The target is a winged helix-turn-helix transcriptional regulator from Bacillota.

Target sequence: MESMTATAGILKLLANPVRLCLLQKLLGEGELNVSQITSCMDVSQSAISQHLAKLRLNGIVEARKAGNQVFYACRRDDIRDIMAALFKEER

Starting minibinder sequence: SSSDKQKKPYKWLAKQLFRLLKVAFKLLAKQFRKEMEKIEKKEKKKKKKEKEKEKEEELKLMIKYLTIIIEDYIESMTQYMKEKKG

A model of the two together, with the target as the first chain:
């Protein structure tokens, strides 16, 4: 059972436009490495990496090594549902 | 559309603020209602005055989290807009 504190913690992590863009891309395009996420709000790859690290540290995204590259994915259904609610087109 | 956030970033950012507020309220209110039900079930074991204090504290917590979430987004949005102008 989720608590109010746990729910608020997730929402605080999503309360950033760059992180919203990153999650939208990962959920829409699947697994991506940092070079493939080059157009999220025109921020640097260093900034993208910092945001991905924060999301990974907090269990929002997963990282997988493939050769010399790291691929990120969001596989949490609760995050997918929240993001769908945030970006659902209004009727 | 995907192009809106590139052409009119302030409108896209503001639209996401309202969407975030709506979703945060919906989710936190759901947890609040769950806590209200738990407090009401305690009526056999606790005095009415103590239950009302617990309900007040849960409401304060919900308001605190909504405020923090929105302030965090506004700060992030403001910082992003400053960087895009520079």
């Amino acid at each position: 059972m989720e608590s109010m504190t746990a729910t608020a913690g997730i929402l605080k992590l999503l309360a950033n436009p760059v992180r919203l863009c990153l999650l939208q891309k990962l959920l829409g395009e699947g697994e991506l490495n940092v070079s493939q996420i080059t157009s999220c709000m025109d921020v640097s790859q260093s900034a993208i990496s910092q945001h991905l690290a924060k999301l990974r540290l907090n269990g929002i995204v997963e990282a997988r090594k493939a050769g010399n590259q790291v691929f990120y994915a969001c596989r949490r259904d609760d995050i997918r549902d929240i993001m769908a609610a945030l970006f659902k087109e209004e009727r | 559309s995907s192009s809106d956030k590139q052409k009119k970033p302030y409108k896209w950012l503001a639209k996401q603020l309202f969407r975030l507020l709506k979703v945060a309220f919906k989710l936190l209110a759901k947890q609040f209602r769950k806590e209200m039900e738990k407090i009401e079930k305690k009526e056999k074991k606790k005095k009415k005055k103590e239950k009302e204090k617990e309900k007040e504290e849960e409401l304060k917590l919900m308001i605190k989290y909504l405020t923090i979430i929105i302030e965090d987004y506004i700060e992030s949005m403001t910082q992003y807009m400053k960087e895009k102008k520079g």

All structures and effects on binding here come from a structure prediction model, so they are presumably sensible estimates but are not measurements.

## Design 1: L13N

The mutation L13N, in the binder's second helix, scores far below the starting design, our first baseline. Leu13 rests against the target's Pro17, whereas with asparagine the binder cannot be placed reliably on the target. A proline ring offers a nonpolar surface, which probably suits leucine much better than a polar amide. Leu13 stays.

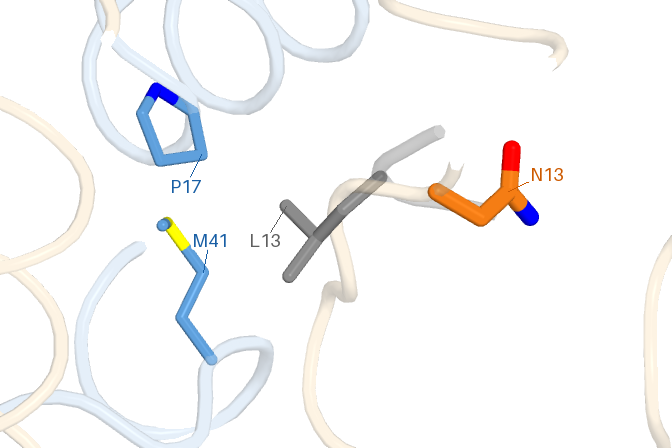
L13N beside target Pro17 and Met41, with the old side chain in gray, the new one in orange and target residues in blue. These views use one predicted model apiece and draw its polar contacts as dashes; some don't hold up in repeat predictions, and the text doesn't count them.

## Design 2: I68E

With I68E, in the third helix, the binder is predicted to bind better. Ile68 lies against the target's Lys12, and glutamate turns that contact into a salt bridge. Elsewhere, binder Ser76 gains a hydrogen bond to the backbone of target Ala15, while binder Ile69 loses touch with Lys12. Pairing the lysine's positive charge is the likely source of the gain. This design becomes the baseline.

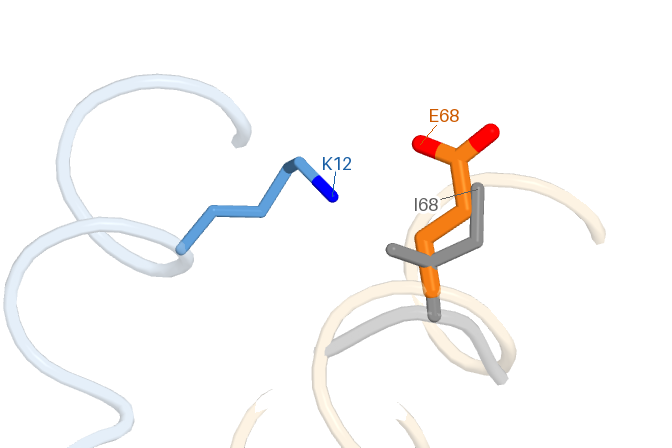
I68E next to the target's Lys12.

## Design 3: Y65D

Computed binding goes down sharply with Y65D, also in the third helix. Tyr65 covers the target's Met4, Thr5 and Ala8 and hydrogen-bonds to Thr5. The aspartate variant yields no dependable model of the complex. Presumably a short, charged side chain cannot replace the broad ring against this target helix, and the baseline keeps its tyrosine.

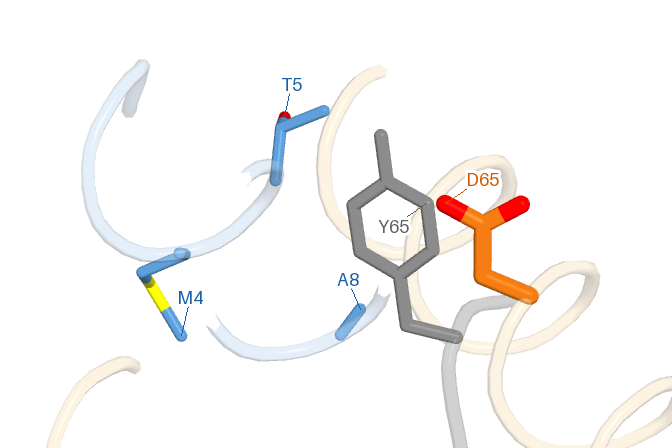
Y65D with target Met4, Thr5 and Ala8.

## Design 4: Q31W

Q31W, in the second helix, comes out far behind in the prediction. Gln31 sits against Ser3 and Met4, near the start of the target chain. With tryptophan, the binder's position becomes uncertain. The rigid double ring may be too bulky for a spot that accommodates a flexible glutamine. The mutation is dropped.

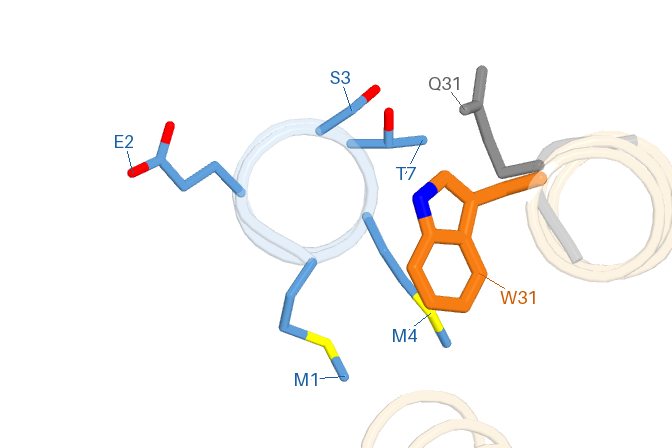
Q31W near target Met1, Glu2, Ser3, Met4 and Thr7.

## Design 5: S76W

The third-helix mutation S76W is predicted to bind more weakly than the baseline. Ser76 hydrogen-bonds to the target's Asn16 and to the backbone of its Ala15. Tryptophan gives up those bonds and spreads over target Asn16, Pro17, Val18 and Met41. Some packing is added elsewhere, but the salt bridge from binder Asp72 to target Lys12 disappears. The extra surface apparently does not repay the lost polar interactions, so Ser76 remains.

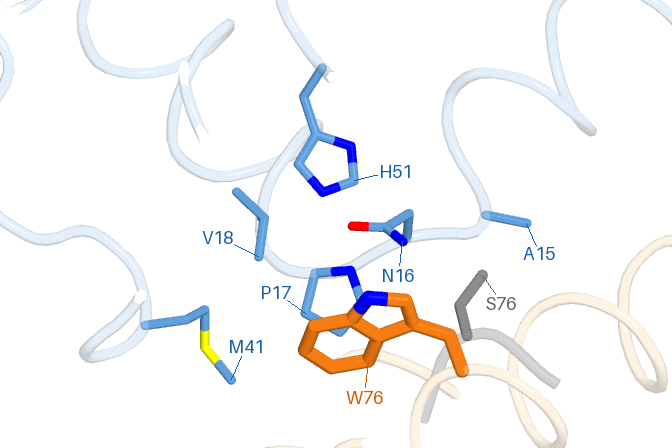
S76W among target Ala15, Asn16, Pro17, Val18 and Met41.

## Design 6: Q31F

Q31F puts phenylalanine in the second helix and scores far below the baseline. Where glutamine meets the target's Ser3 and Met4 in the baseline, this variant has no trustworthy bound arrangement. Two different aromatics now behave alike, suggesting that the position favors a slimmer or more polar side chain. Gln31 is retained.

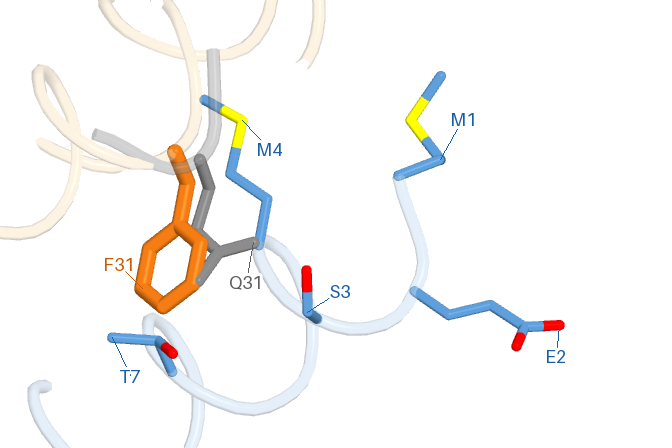
Q31F alongside target Met1 through Met4 and Thr7.

## Design 7: L20Y

With L20Y, in the second helix, the binder is predicted to bind much worse. Leu20 touches the target's Ala15 and Leu86. Tyrosine keeps both, reaches target Leu11 and Leu14, and hydrogen-bonds to the Leu11 backbone. Further packing appears elsewhere, although binder Asp72 loses its salt bridge to target Lys12. These contacts do not readily explain so large a drop, though a bigger, partly polar group may strain the fit. Leucine stays.

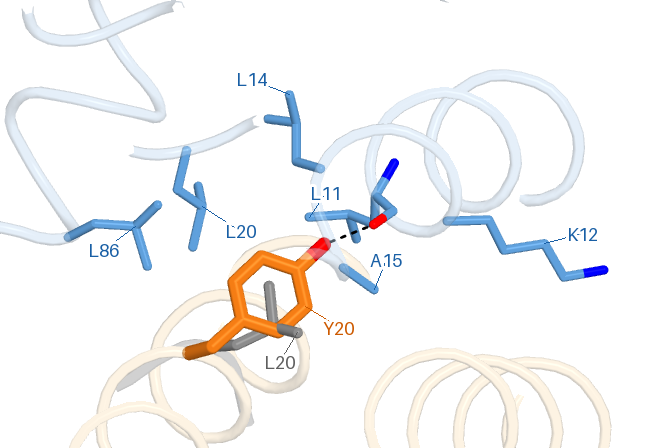
L20Y surrounded by target Leu11, Leu14, Ala15 and Leu86.

## Design 8: V23I

Computed binding is essentially unchanged by V23I, one turn farther along the second helix. Valine and isoleucine both lean on the target's Ala85 and Leu86. There seems to be room for an extra carbon but little to gain from it, and the baseline keeps Val23.

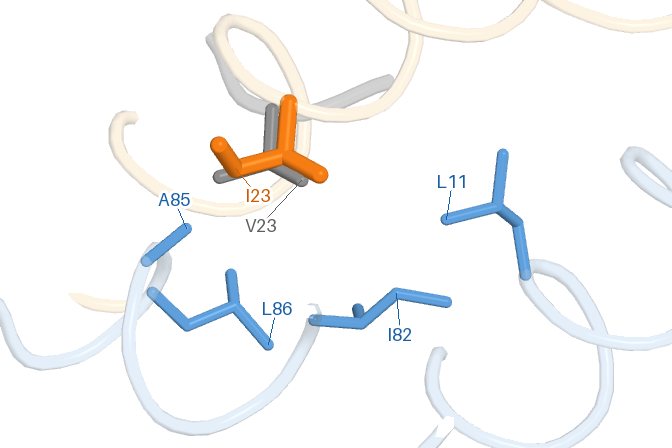
V23I with target Leu11, Ile82, Ala85 and Leu86.

## Design 9: R19W

R19W, in the same helix, comes out behind in the prediction. Arg19 lies along target Leu86 and forms a salt bridge with target Glu89. Tryptophan touches the target's Leu86 and Glu90 but has no charge to offer this acidic stretch. Target Met41 also loses its contact with binder Trp12 and its backbone hydrogen bond with binder Tyr80. Any of these losses could contribute, and the mutation is set aside.

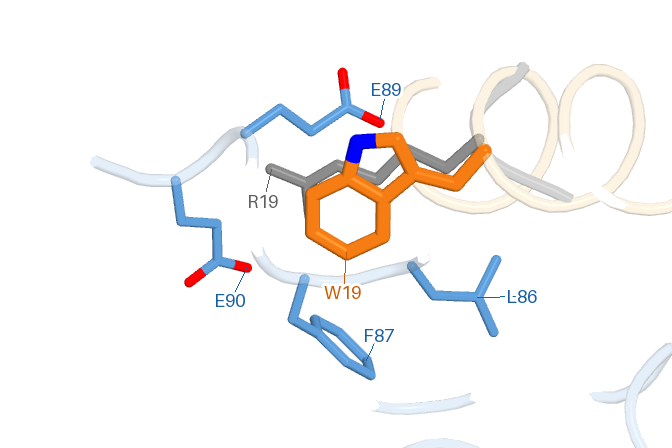
R19W beside target Leu86, Phe87, Glu89 and Glu90.

## Design 10: Y80E

Y80E, late in the third helix, sends computed binding steeply down. Tyr80 nestles against the target's Met41 and Val43 and hydrogen-bonds to the Met41 backbone. With glutamate, no convincing complex emerges. Losing the ring probably removes important packing, and a negative charge near target Asp42 may add repulsion. The baseline is unchanged.

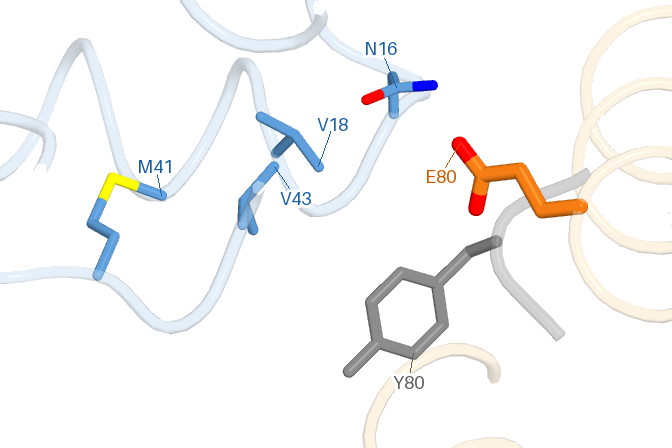
Y80E near target Asn16, Val18, Met41 and Val43.

## Design 11: L20G

L20G removes a second-helix side chain and scores far below the baseline. Leucine spans the target's Ala15 and Leu86, and without it the prediction cannot settle on a placement. Glycine likely leaves a gap and loosens the helix. Taken with L20Y, this suggests a site suited to a medium-sized nonpolar residue, so Leu20 is kept.

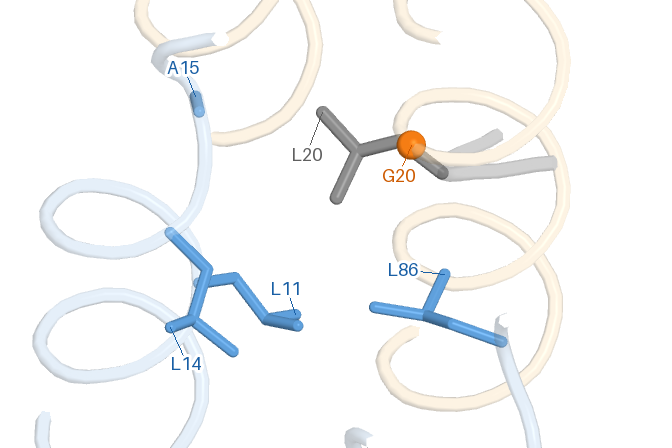
L20G with target Leu11, Leu14, Ala15 and Leu86.

## Design 12: K84E

The charge reversal K84E, in the binder's terminal loop, scores about level with the baseline. Lys84 forms a salt bridge with target Asp42, while glutamate makes no lasting contact with the target. A salt bridge on a mobile, exposed tail may simply be worth little. The mutation is not carried forward.

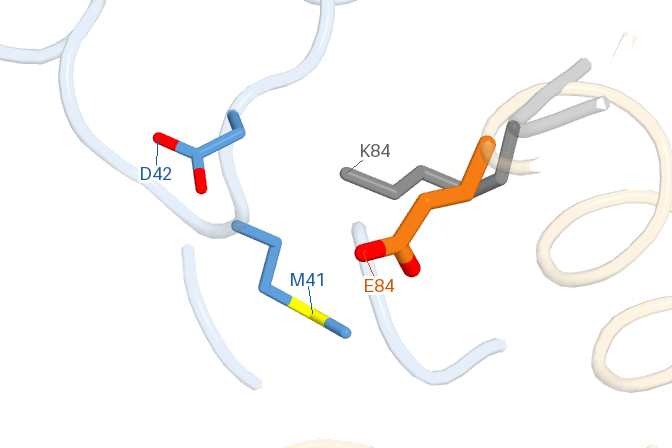
K84E near target Met41 and Asp42.

## Design 13: M62L

With M62L, in the third helix, the binder is predicted to bind about as well as before. Methionine and leucine each contact the target's Met4, so either nonpolar shape appears to serve. Met62 stays in the baseline.

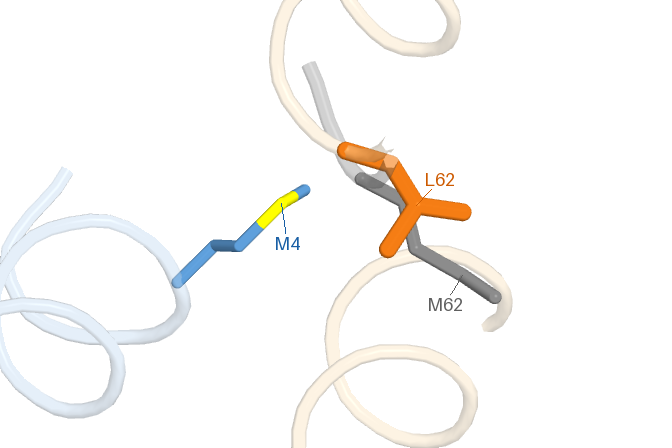
M62L next to the target's Met4.

## Design 14: E68V

E68V, in the third helix, is predicted to bind much more weakly. Valine still touches target Lys12, but the salt bridge is gone, and a new contact between binder Ala24 and target Leu11 evidently does not compensate. Both isoleucine and valine trail glutamate here, which points to charge pairing. Valine's poorer tendency to form helices may add to the cost. Glu68 remains.

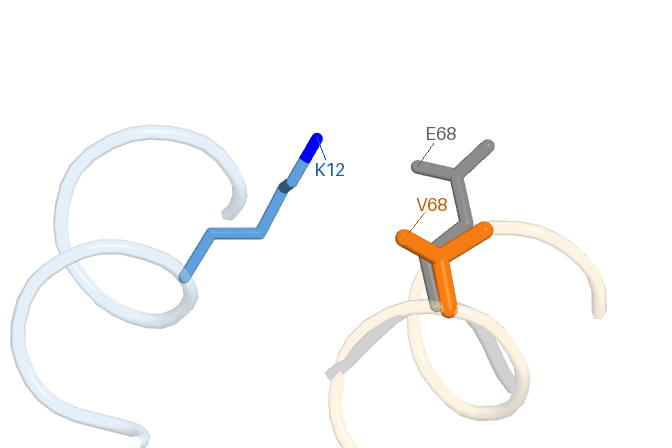
E68V beside the target's Lys12.

## Design 15: Y73F

Y73F removes a hydroxyl group from a third-helix side chain and comes out ahead in the prediction. Both rings sit against the target's Ala15, Asn16 and Pro17, so the contact changes lie elsewhere. Binder Trp12 trades target Met41 for Cys21, and binder Ala24 meets target Leu11. Binder Tyr80 gains target Pro17 but loses its hydrogen bond to the Met41 backbone, and binder Leu20 leaves target Leu86.

No single contact accounts for the gain. Phenylalanine may be easier to bury, letting the interface settle a little differently. This design becomes the baseline, carrying both I68E and Y73F.

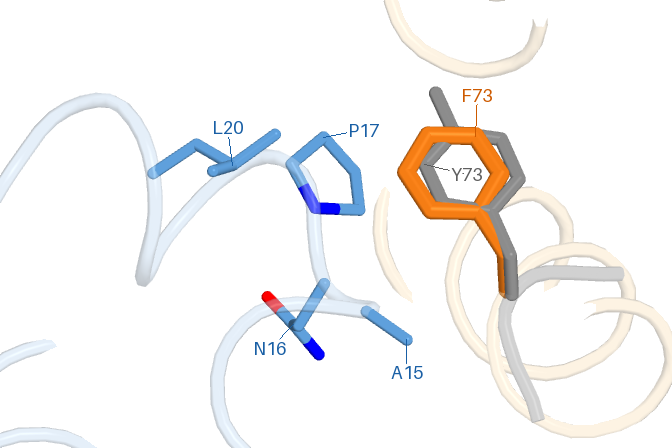
Y73F with target Ala15, Asn16, Pro17 and Leu20.

## Design 16: Y80Q

Against the new baseline, computed binding goes far down with Y80Q in the third helix. Tyr80 now contacts the target's Pro17, Val18, Asp42 and Val43, with a hydrogen bond to Asp42. Glutamine only grazes this patch, and binder Trp12 loses target Cys21, though binder Leu20 regains target Leu86. Since neutral glutamine and charged glutamate both fare poorly, the missing tyrosine ring is a likelier cause than charge alone. Tyr80 stays.

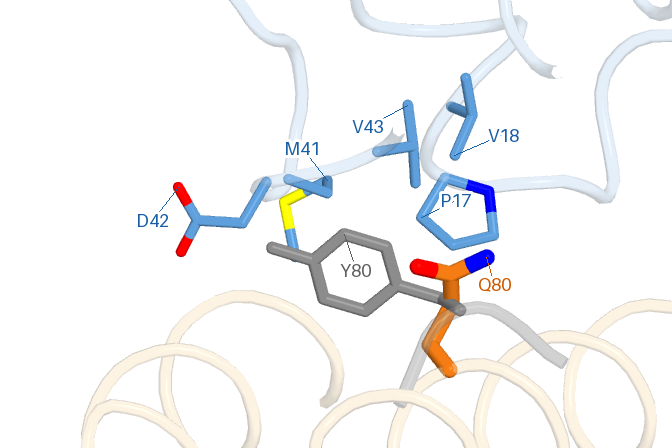
Y80Q among target Pro17, Val18, Met41, Asp42 and Val43.

## Design 17: Y65K

Y65K, in the third helix, scores far below the baseline. Tyrosine lies across target Met4, Thr5 and Ala8 and hydrogen-bonds to Thr5, whereas the lysine variant cannot be positioned with any certainty. Neither a positive nor a negative residue substitutes here, which suggests that the ring, perhaps with its hydroxyl, is what matters. Tyr65 is kept.

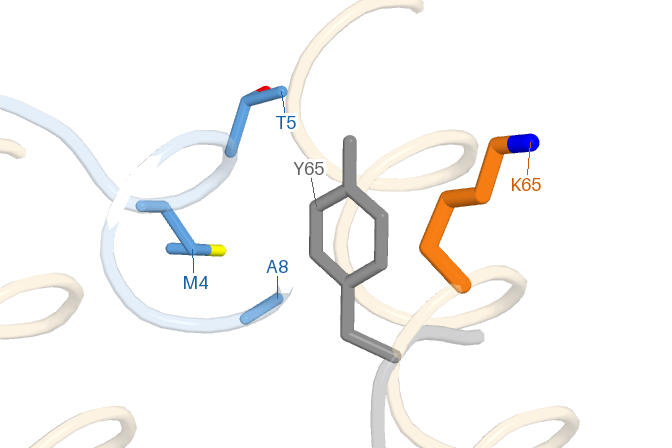
Y65K laid onto the baseline's pose, with target Met4, Thr5 and Ala8.

## The resulting binder

The best design overall is design 15, which combines I68E and Y73F. It is predicted to bind far better than the starting design, and its interface is modelled with confidence.

Final sequence: SSSDKQKKPYKWLAKQLFRLLKVAFKLLAKQFRKEMEKIEKKEKKKKKKEKEKEKEEELKLMIKYLTEIIEDFIESMTQYMKEKKG

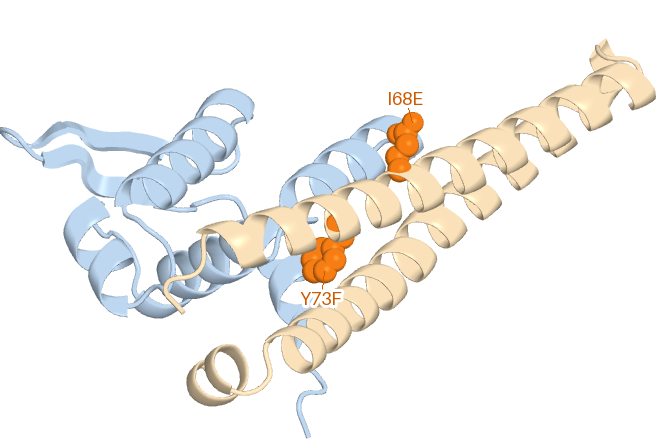
The whole final complex, with the target in pale blue, the binder in pale orange and the side chains from I68E and Y73F as orange spheres.

The predictions favor a binder that presents two helices with a closely fitted, mostly nonpolar face. On the second helix, that means leucine at 13 against target Pro17 and a medium-sized nonpolar residue at 20 against target Ala15. On the third, it means aromatic rings: Tyr65 over target Met4, Thr5 and Ala8, Phe73 over target Ala15 through Pro17, and Tyr80 reaching the target loop at Asp42 and Val43. Conservative nonpolar swaps at binder positions 23 and 62 make little difference.

Around this face, the predictions favor matched polar groups: glutamate at 68 for target Lys12, arginine at 19 for target Glu89 or Glu90, and a small hydrogen-bonding residue at 76 for target Ala15 and Asn16. The charge at binder position 84 seems unimportant.

The changes to avoid in the binder, by these predictions, are polar or charged replacements for Leu13, Tyr65 and Tyr80, glycine at 20, a branched nonpolar residue at 68, and bulky aromatics at 19, 20, 31 or 76, even where they touch more of the target.